We begin with a starting design and a question that will keep coming back: what would make it hold its target better? The target is a glycerophosphoryl diester phosphodiesterase from Salinimicrobium, possibly one domain of it. Enzymes of this family split glycerophosphodiesters into an alcohol and glycerol 3-phosphate.

Target sequence: MRSITELSNPNVQVIGHRGHVSAYPENSIEGFISAVALGADALEMDLVISKDHQVVVSHEPYMKASYMISPEGKRINKNGERDYNLYEMPYDSIQQYILGMLPNAKFRKQRQINTHKPLLTSVLDTVQAFIKHQNLEPVKYYLEIKSDPGEYNIFQPQPEEFAAVVMEIVKEKNLEDQVVLMSFDSNIINTIQNKYPHIKVSYLLYRKGIEKGLRELTIQPEYISPYYKQLKNAQTVTSLQNRGLKVVPWTVNRKNDILNMLNYGVDGIITDYPEPVLKEKNKLSPK

The binder is a minibinder of 94 residues, largely helical.

Starting design: DKKKLKAQIKEIEKAFKNLQEALIEDKSSSSSSSFDFVLSKVESGISSFSDEEKSFVKFLKSEIKKAPGGSLKDKSKFLSWFGIVLIMLEARLE

Backbone model:
Amino acid sequence: MRSITELSNPNVQVIGHRGHVSAYPENSIEGFISAVALGADALEMDLVISKDHQVVVSHEPYMKASYMISPEGKRINKNGERDYNLYEMPYDSIQQYILGMLPNAKFRKQRQINTHKPLLTSVLDTVQAFIKHQNLEPVKYYLEIKSDPGEYNIFQPQPEEFAAVVMEIVKEKNLEDQVVLMSFDSNIINTIQNKYPHIKVSYLLYRKGIEKGLRELTIQPEYISPYYKQLKNAQTVTSLQNRGLKVVPWTVNRKNDILNMLNYGVDGIITDYPEPVLKEKNKLSPK
Amino acid sequence: DKKKLKAQIKEIEKAFKNLQEALIEDKSSSSSSSFDFVLSKVESGISSFSDEEKSFVKFLKSEIKKAPGGSLKDKSKFLSWFGIVLIMLEARLE
């Protein structure tokens, strides 16, 4: 049986991926509240833009047929799902689509509830109110900006506009010290660092190697968020930390992978299963 | 006791699920009596909440009142309100 070792970080951030997707629909207020109630240190969520320039919390910039239902209660045709382009829809229309009523084969214990894709402002208002009224510790918000260079002006705006719309909300809510802006798009990471130098960012990496990815950035980010399999051992993590990077891999779900990431001493863990990760983290601090 | 709370949660969950399905099938007309029934069950279940928990429930109710109309948008906020209260009730079984 593997155990936590001396390199483990007792302050590791447990980050609920799309909230609490193993128990509630992804990117839903219910899922975010559930993750906070469990004691997650942070929430990860995905941001897209509507036609009327609202920031909508959604992993895809379109209505994905595998988990969305039309306002009329009908399934969406998979072959045409990209035609339900959120960037071409006003939020009042987006809100009428039904999230959470289709069974999710990947998350068999996920509850079926009738909910909707929320506004970022609604998520932040509700989570902040929950924390305040429950007298809980503040959480961090890892906000993934769904910017894709191949799809500027089709599924999302140019980096400068996208960043500005998100930052307007962050500033209005006085949450600048509680957010980490994330993206796979190096153009928007560079844009954010140049225009908002006090805002923490994380560069998301999947197939691109860490060193190649860092060379695309004009300013070193405070965080790096590689796919967890890129972290081969504790020395890889320590080397990045010695350069001033906080290391926050995704998406760490299996127990052996959770233990590996904890033993490597990562700064945070983005997971679909926050409860098992919290259980292992709590062993680092005897009660 | 936890057995009584668990039974209350199941009853609320069943009523909530029935309301959710009715709203999908009839987007505008299955309505205030089903809502009042579910609300009555929730109010009974939260009577033992702390002042902090009740304060948050009051916040949620105020969000619904801001748009108390019969629009689908208002009903979606209403359904989310019940979902969040179920999460809070289940947390007490912890």

Every structure here is a computed model, and every verdict comes from predicted interface scores, not from measured affinity.

How does the design sit? Three of its helices touch the target. On helix 1, Q20 rests on the target's I113 and N114, and I24 on M101. On helix 3, E52, S55 and F56 gather around H133, with F56 and F59 also against A129. On helix 4, K73 pairs with D92, E90 pairs with R111, and I84 and I87 lie along I29, I33 and Y24. Each step below is one swap or several, tried on the running best.

Problem: Rate this swap as a modification to the binder's binding: E to T at position 52, on helix 3.

Solution: Harmful, most likely. E52 packs against the target's H133, while its backbone hydrogen-bonds to Q134. With T52 the model no longer settles on a trustworthy placement, so no new contacts can be read. A plausible reason is that threonine is shorter and covers less of H133. The starting design remains the running best.

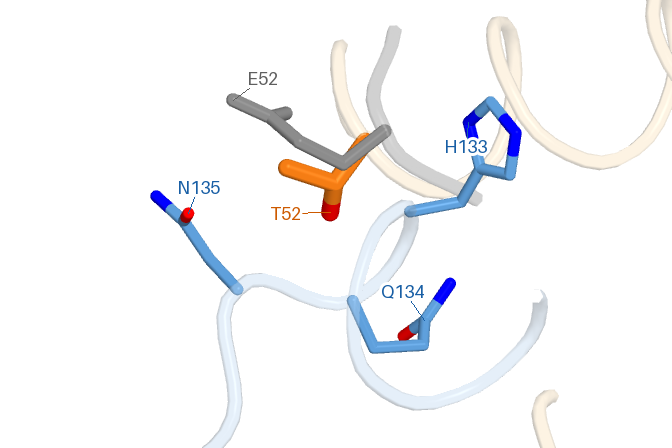
The swap E52T on the binder, with the old side chain in gray, the new one in orange, and the target's H133, Q134 and N135 in blue. The close-ups each come from a single predicted structure, whose polar contacts are dashed; the discussion ignores those that don't recur across predictions.

Problem: Evaluate E to P at position 90, near the end of helix 4: better binder, worse binder, or equivalent?

Solution: Worse binder, by prediction. E90 does two jobs, a hydrogen bond to the target's Y24 and a salt bridge with R111. P90 leaves the complex without a dependable modelled pose. Proline carries no charge, so it cannot replace the salt bridge, and that probably matters here. The running best is unchanged.

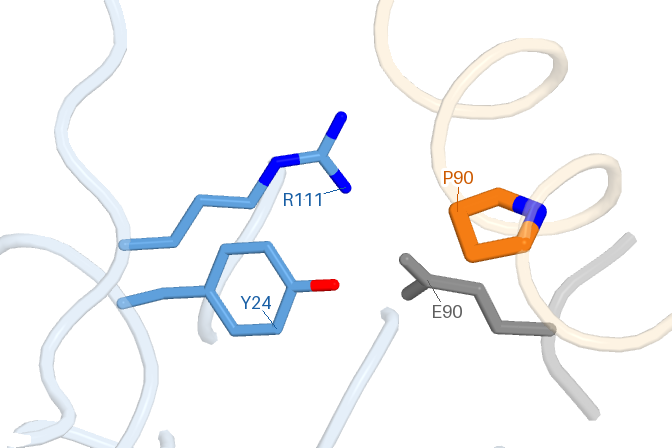
The swap E90P, shown beside the target's Y24 and R111.

Problem: Could F to E at position 59, on helix 3, together with S to K at position 76, on helix 4, weaken the interaction with the target?

Solution: Yes, the pair likely weakens it. F59 packs on the target's A129, and S76 on H116. Once both are swapped, the model gives no placement we can rely on. A charged glutamate is a poor match for the small, greasy A129, which may be part of the story, but the two swaps arrive together and neither can be blamed alone. We keep the running best.

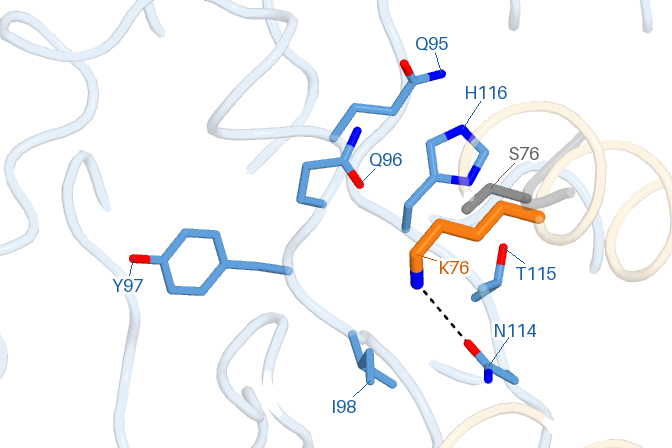
The swap S76K, with the target's Q95, Q96, N114 and H116 among the residues drawn.

Problem: Stay at position 59, and hey, F to P this time: good idea or bad idea for binding?

Solution: Bad idea; predicted binding drops. Now the swap stands alone, so the fall belongs to it. F59 loses its aromatic ring, the part that lies against the target's A129, and the modelled complex becomes too uncertain to list contacts. Proline also tends to disrupt a helix, a likely reason for the trouble. The running best stands.

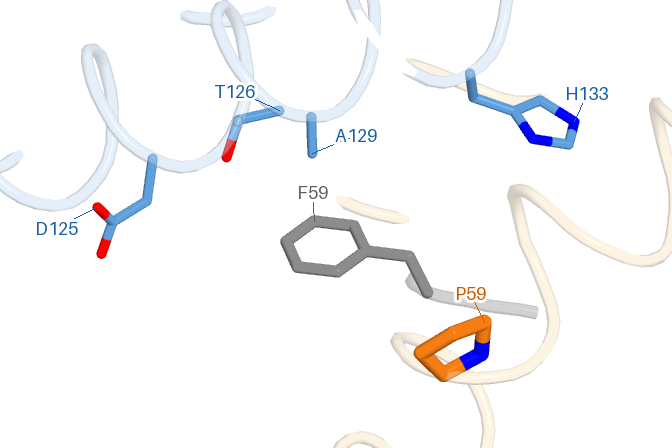
The swap F59P, near the target's D125, T126, A129 and H133.

Problem: Rate F to Y at position 56, on helix 3, as a modification to the binder's binding. It adds a single hydroxyl group.

Solution: Harmful, most likely. F56 packs on three target residues at once: A129, F130 and H133. Y56 keeps the ring, yet the model loses its confident placement. The added polar group may sit badly against a largely greasy patch, though without a reliable pose that stays an inference. Nothing is carried forward.

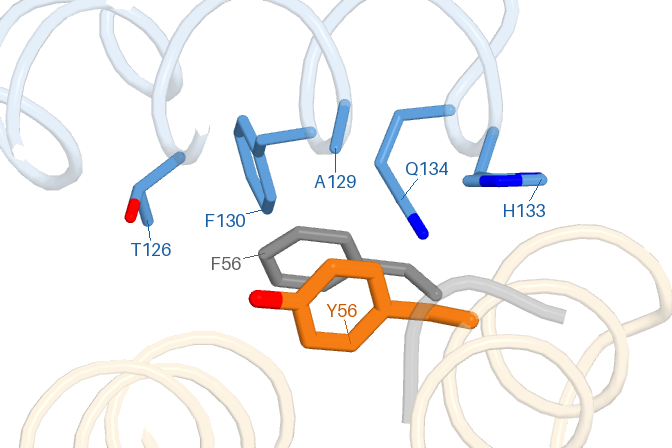
The swap F56Y, facing the target's A129, F130 and H133.

Problem: Evaluate F to L at position 56 together with L to V at position 79, on helix 4: better binder, worse binder, or equivalent?

Solution: Worse binder, by prediction. F56 covers the target's A129, F130 and H133, and L79 packs on N114. The paired variant has no pose firm enough to interpret. L56 is greasy but lacks the aromatic ring, and V79 is smaller than leucine, so both probably cover less surface. Which one costs more, this step cannot say. The running best holds its place.

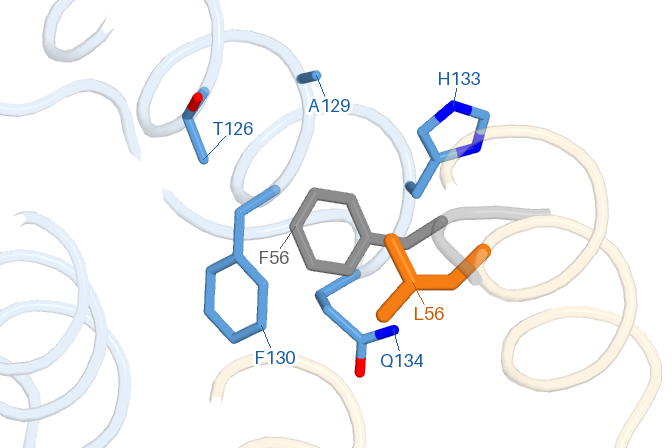
The swap F56L, with the target's A129, F130 and H133 among the residues drawn.

Problem: Could I to K at position 24, on helix 1, along with I to L at position 84, on helix 4, weaken the interaction with the target?

Solution: Yes, together they likely weaken it. I24 packs on the target's M101, and I84 on I29 and I33. The new contacts cannot be read, because the modelled placement is unreliable. A charged lysine suits greasy M101 less well than isoleucine does, a reasonable suspicion but not a proven cause, since position 84 changes too. The running best does not move.

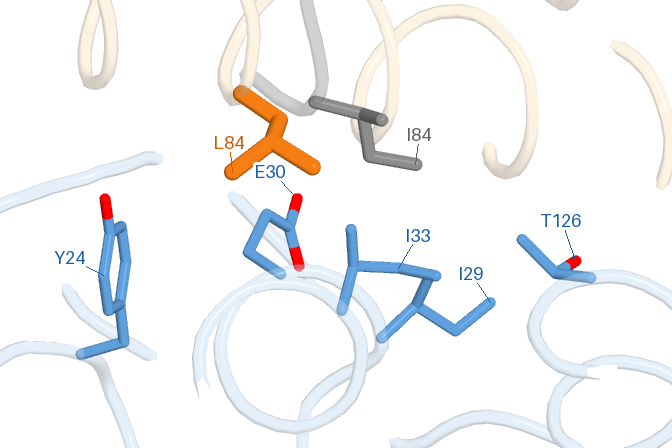
The swap I84L, beside the target's I29, E30 and I33.

Problem: Four swaps at once: E to R at position 53 on helix 3, and on helix 4, L to F at 72, I to V at 84 and I to M at 87. Hey, good idea or bad idea for binding?

Solution: Bad idea; binding is predicted to drop. E53 and L72 have only slight contact with the target's Q134 and Q96. I84 and I87 do more, the first against I29 and I33, the second against Y24, E30 and S34. The variant's pose is too doubtful to follow any of them. Smaller V84 may fill its place less well, but four changes share this result. The running best stays.

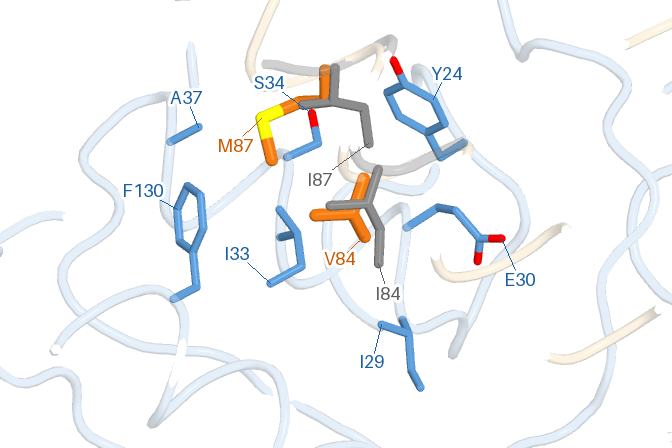
The swaps I87M and I84V laid onto the earlier design's pose, near the target's Y24, I29, I33 and S34.

Problem: Rate S to Q at position 76 with S to T at position 80, both on helix 4, as a modification to the binder's binding.

Solution: Beneficial, most likely. S76 only packs on the target's H116; Q76 keeps that and adds a hydrogen bond to the backbone of Q95. S80 hydrogen-bonds to E30 and T115; T80 keeps the E30 bond, gives up T115, and packs on I29 and E30. Glutamine's longer polar side chain probably helps it reach Q95. The credit is shared, and both swaps enter the running best.

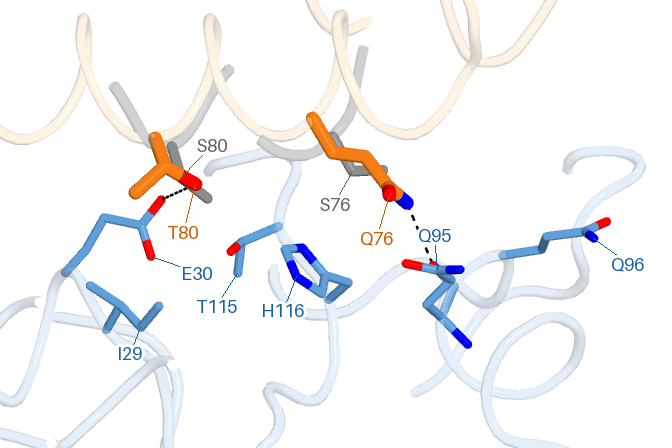
The swaps S80T and S76Q, with the target's I29, E30, Q95 and H116 among the residues drawn.

Problem: Evaluate K to L at position 27, in the loop after helix 1: better binder, worse binder, or equivalent?

Solution: Better binder, by prediction, and the contacts do not show why. K27 hydrogen-bonds to the backbone of the target's P71, while L27 touches nothing lastingly. Elsewhere, K73 loses its packing on Q95. On paper the interface only gives things up, so the gain goes unexplained. L27 joins the running best all the same.

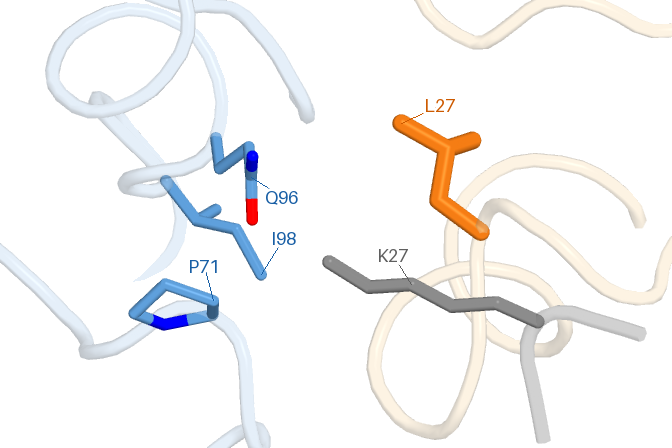
The swap K27L, near the target's P71, Q96 and I98.

Problem: Could four swaps together weaken the interaction with the target: Q to N at 20 and I to V at 24 on helix 1, F to L at 59 on helix 3, and D to G at 74 on helix 4?

Solution: Unlikely; the set should strengthen it. N20 keeps its neighbors I113 and N114 on the target, adds packing on M101, and gains a side-chain hydrogen bond to the backbone of N114. V24 still packs on M101. L59 now only grazes A129 and H133, and position 74 touches nothing before or after. F16 gains I113 and K73 regains Q95, while I84 loses F130 and I87 loses I33. The polar gain at N20 may help, but no swap is isolated. All four enter the running best.

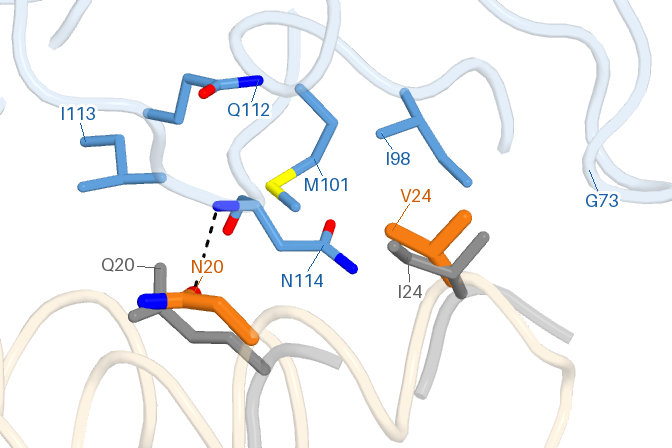
The swaps Q20N and I24V, with the target's M101, I113 and N114 among the residues drawn.

Problem: Hey, V to I at position 24 plus Q to P at position 76: good idea or bad idea for binding?

Solution: Bad idea; predicted binding falls a long way. I24 packs on the target's M101 just as V24 does. Q76 had hydrogen bonds to Q95, side chain and backbone alike; P76 keeps only packing on Q95 and H116. N20 also loses its packing on I113 and its side-chain bond to N114, and L72 loses Q96, though T80 gains E30. Proline's side chain cannot hydrogen-bond, a likely contributor, but the swaps are not separated. V24 and Q76 stay in the running best.

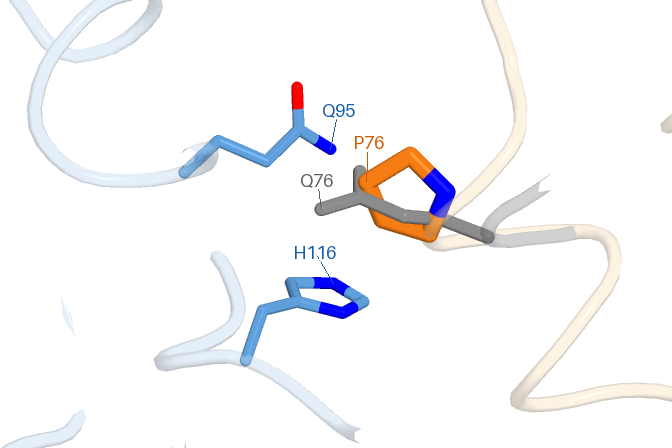
The swap Q76P, beside the target's Q95 and H116.

Problem: Rate E to R at position 13, on helix 1, with W to Y at position 81, on helix 4, as a modification to the binder's binding.

Solution: Beneficial, most likely, and surprisingly so. E13 forms a salt bridge with the target's R111; R13 puts a second positive charge near it. Position 81 has no lasting contact either way. F16 loses I113 and T80 loses I29. None of this explains a gain, and it would be unwise to invent a reason. Both swaps join the running best.

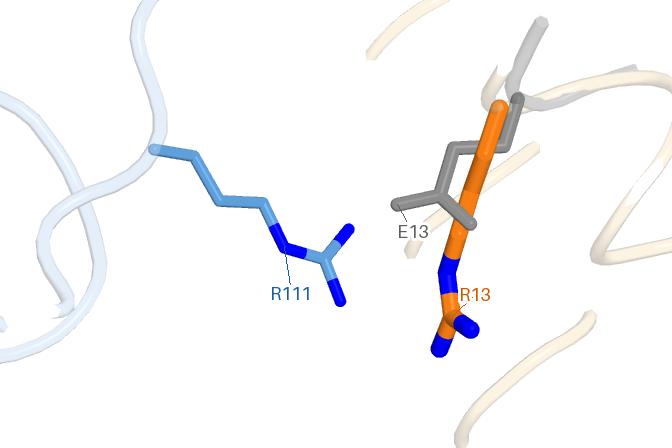
The swap E13R, close to the target's R111.

Problem: Evaluate S to E at position 55, on helix 3, with T to I at position 80, on helix 4: better binder, worse binder, or equivalent?

Solution: Equivalent, by prediction. S55 both hydrogen-bonds to and packs on the target's H133; E55 keeps only the packing. T80 makes light contact with I29, E30 and H116, whereas I80 packs properly on I29, and I87 gains I33. The greasy gain may offset the lost hydrogen bond. With no clear advantage, the running best is kept as it was.

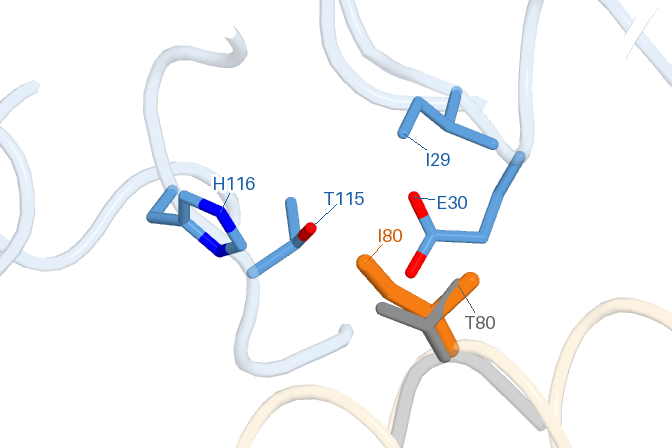
The swap T80I, near the target's I29, E30, T115 and H116.

Problem: Could S to E at position 55, now joined by L to K at position 27, which restores the original loop lysine, weaken the interaction with the target?

Solution: Yes, it likely weakens it. E55 again loses the hydrogen bond to the target's H133, and this time it hardly contacts that residue. K27 touches nothing steadily, just like L27. T80 gains I29 and I87 gains I33, evidently not enough. The larger, charged glutamate may fit poorly beside H133, but position 27 changes too. Neither swap is kept.

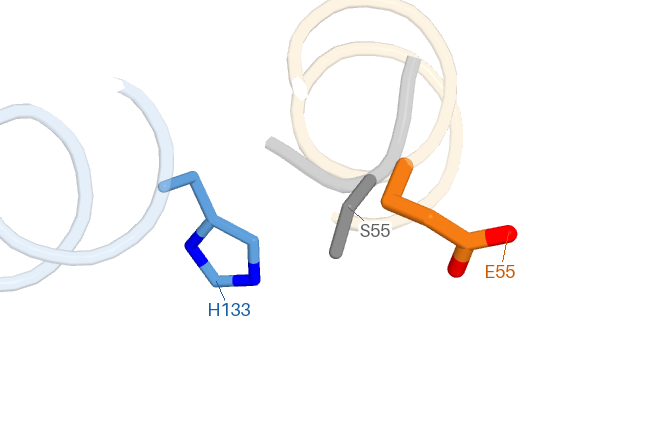
The swap S55E, facing the target's H133.

So the overall best is the design that took in R13 and Y81, and it is predicted to be far better than the start.

Final design: DKKKLKAQIKEIRKAFKNLNEALVEDLSSSSSSSFDFVLSKVESGISSFSDEEKSFVKLLKSEIKKAPGGSLKGKQKFLTYFGIVLIMLEARLE

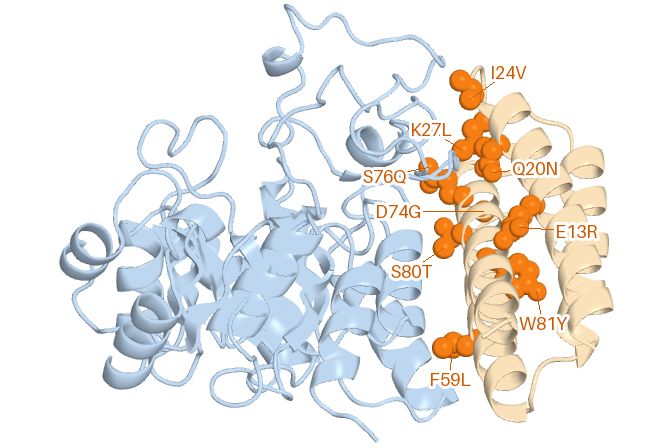
The whole final complex, with the target in pale blue, the binder in pale orange, and the side chains that differ from the start as orange spheres.

What, then, does this target want from a binder? On helix 3, the predictions favor phenylalanine at 56, against A129, F130 and H133: tyrosine alone fares worse, and so does leucine in company. They favor glutamate at 52 over threonine, and serine at 55, where glutamate loses the bond to H133 and never comes out ahead. Position 59 accepts leucine within a winning set, but proline is harmful there and glutamate suspect.

On helix 4, an acid at 90 answers Y24 and R111, and proline there is to be avoided. K73 pairs with D92 throughout, though no step tests it. Glutamine at 76 suits Q95 and H116, while lysine and proline both appear in losing pairs. Greasy I84 and I87 are worth keeping, since the sets that alter them do worse. On helix 1, asparagine at 20 and a greasy residue at 24 fit the groups around M101 and N114, with lysine at 24 doubtful.

Finally, leave room for surprise. L27 on its own, and R13 together with Y81, are favored without contacts that explain them, so a tally of contacts is a guide here, not a verdict.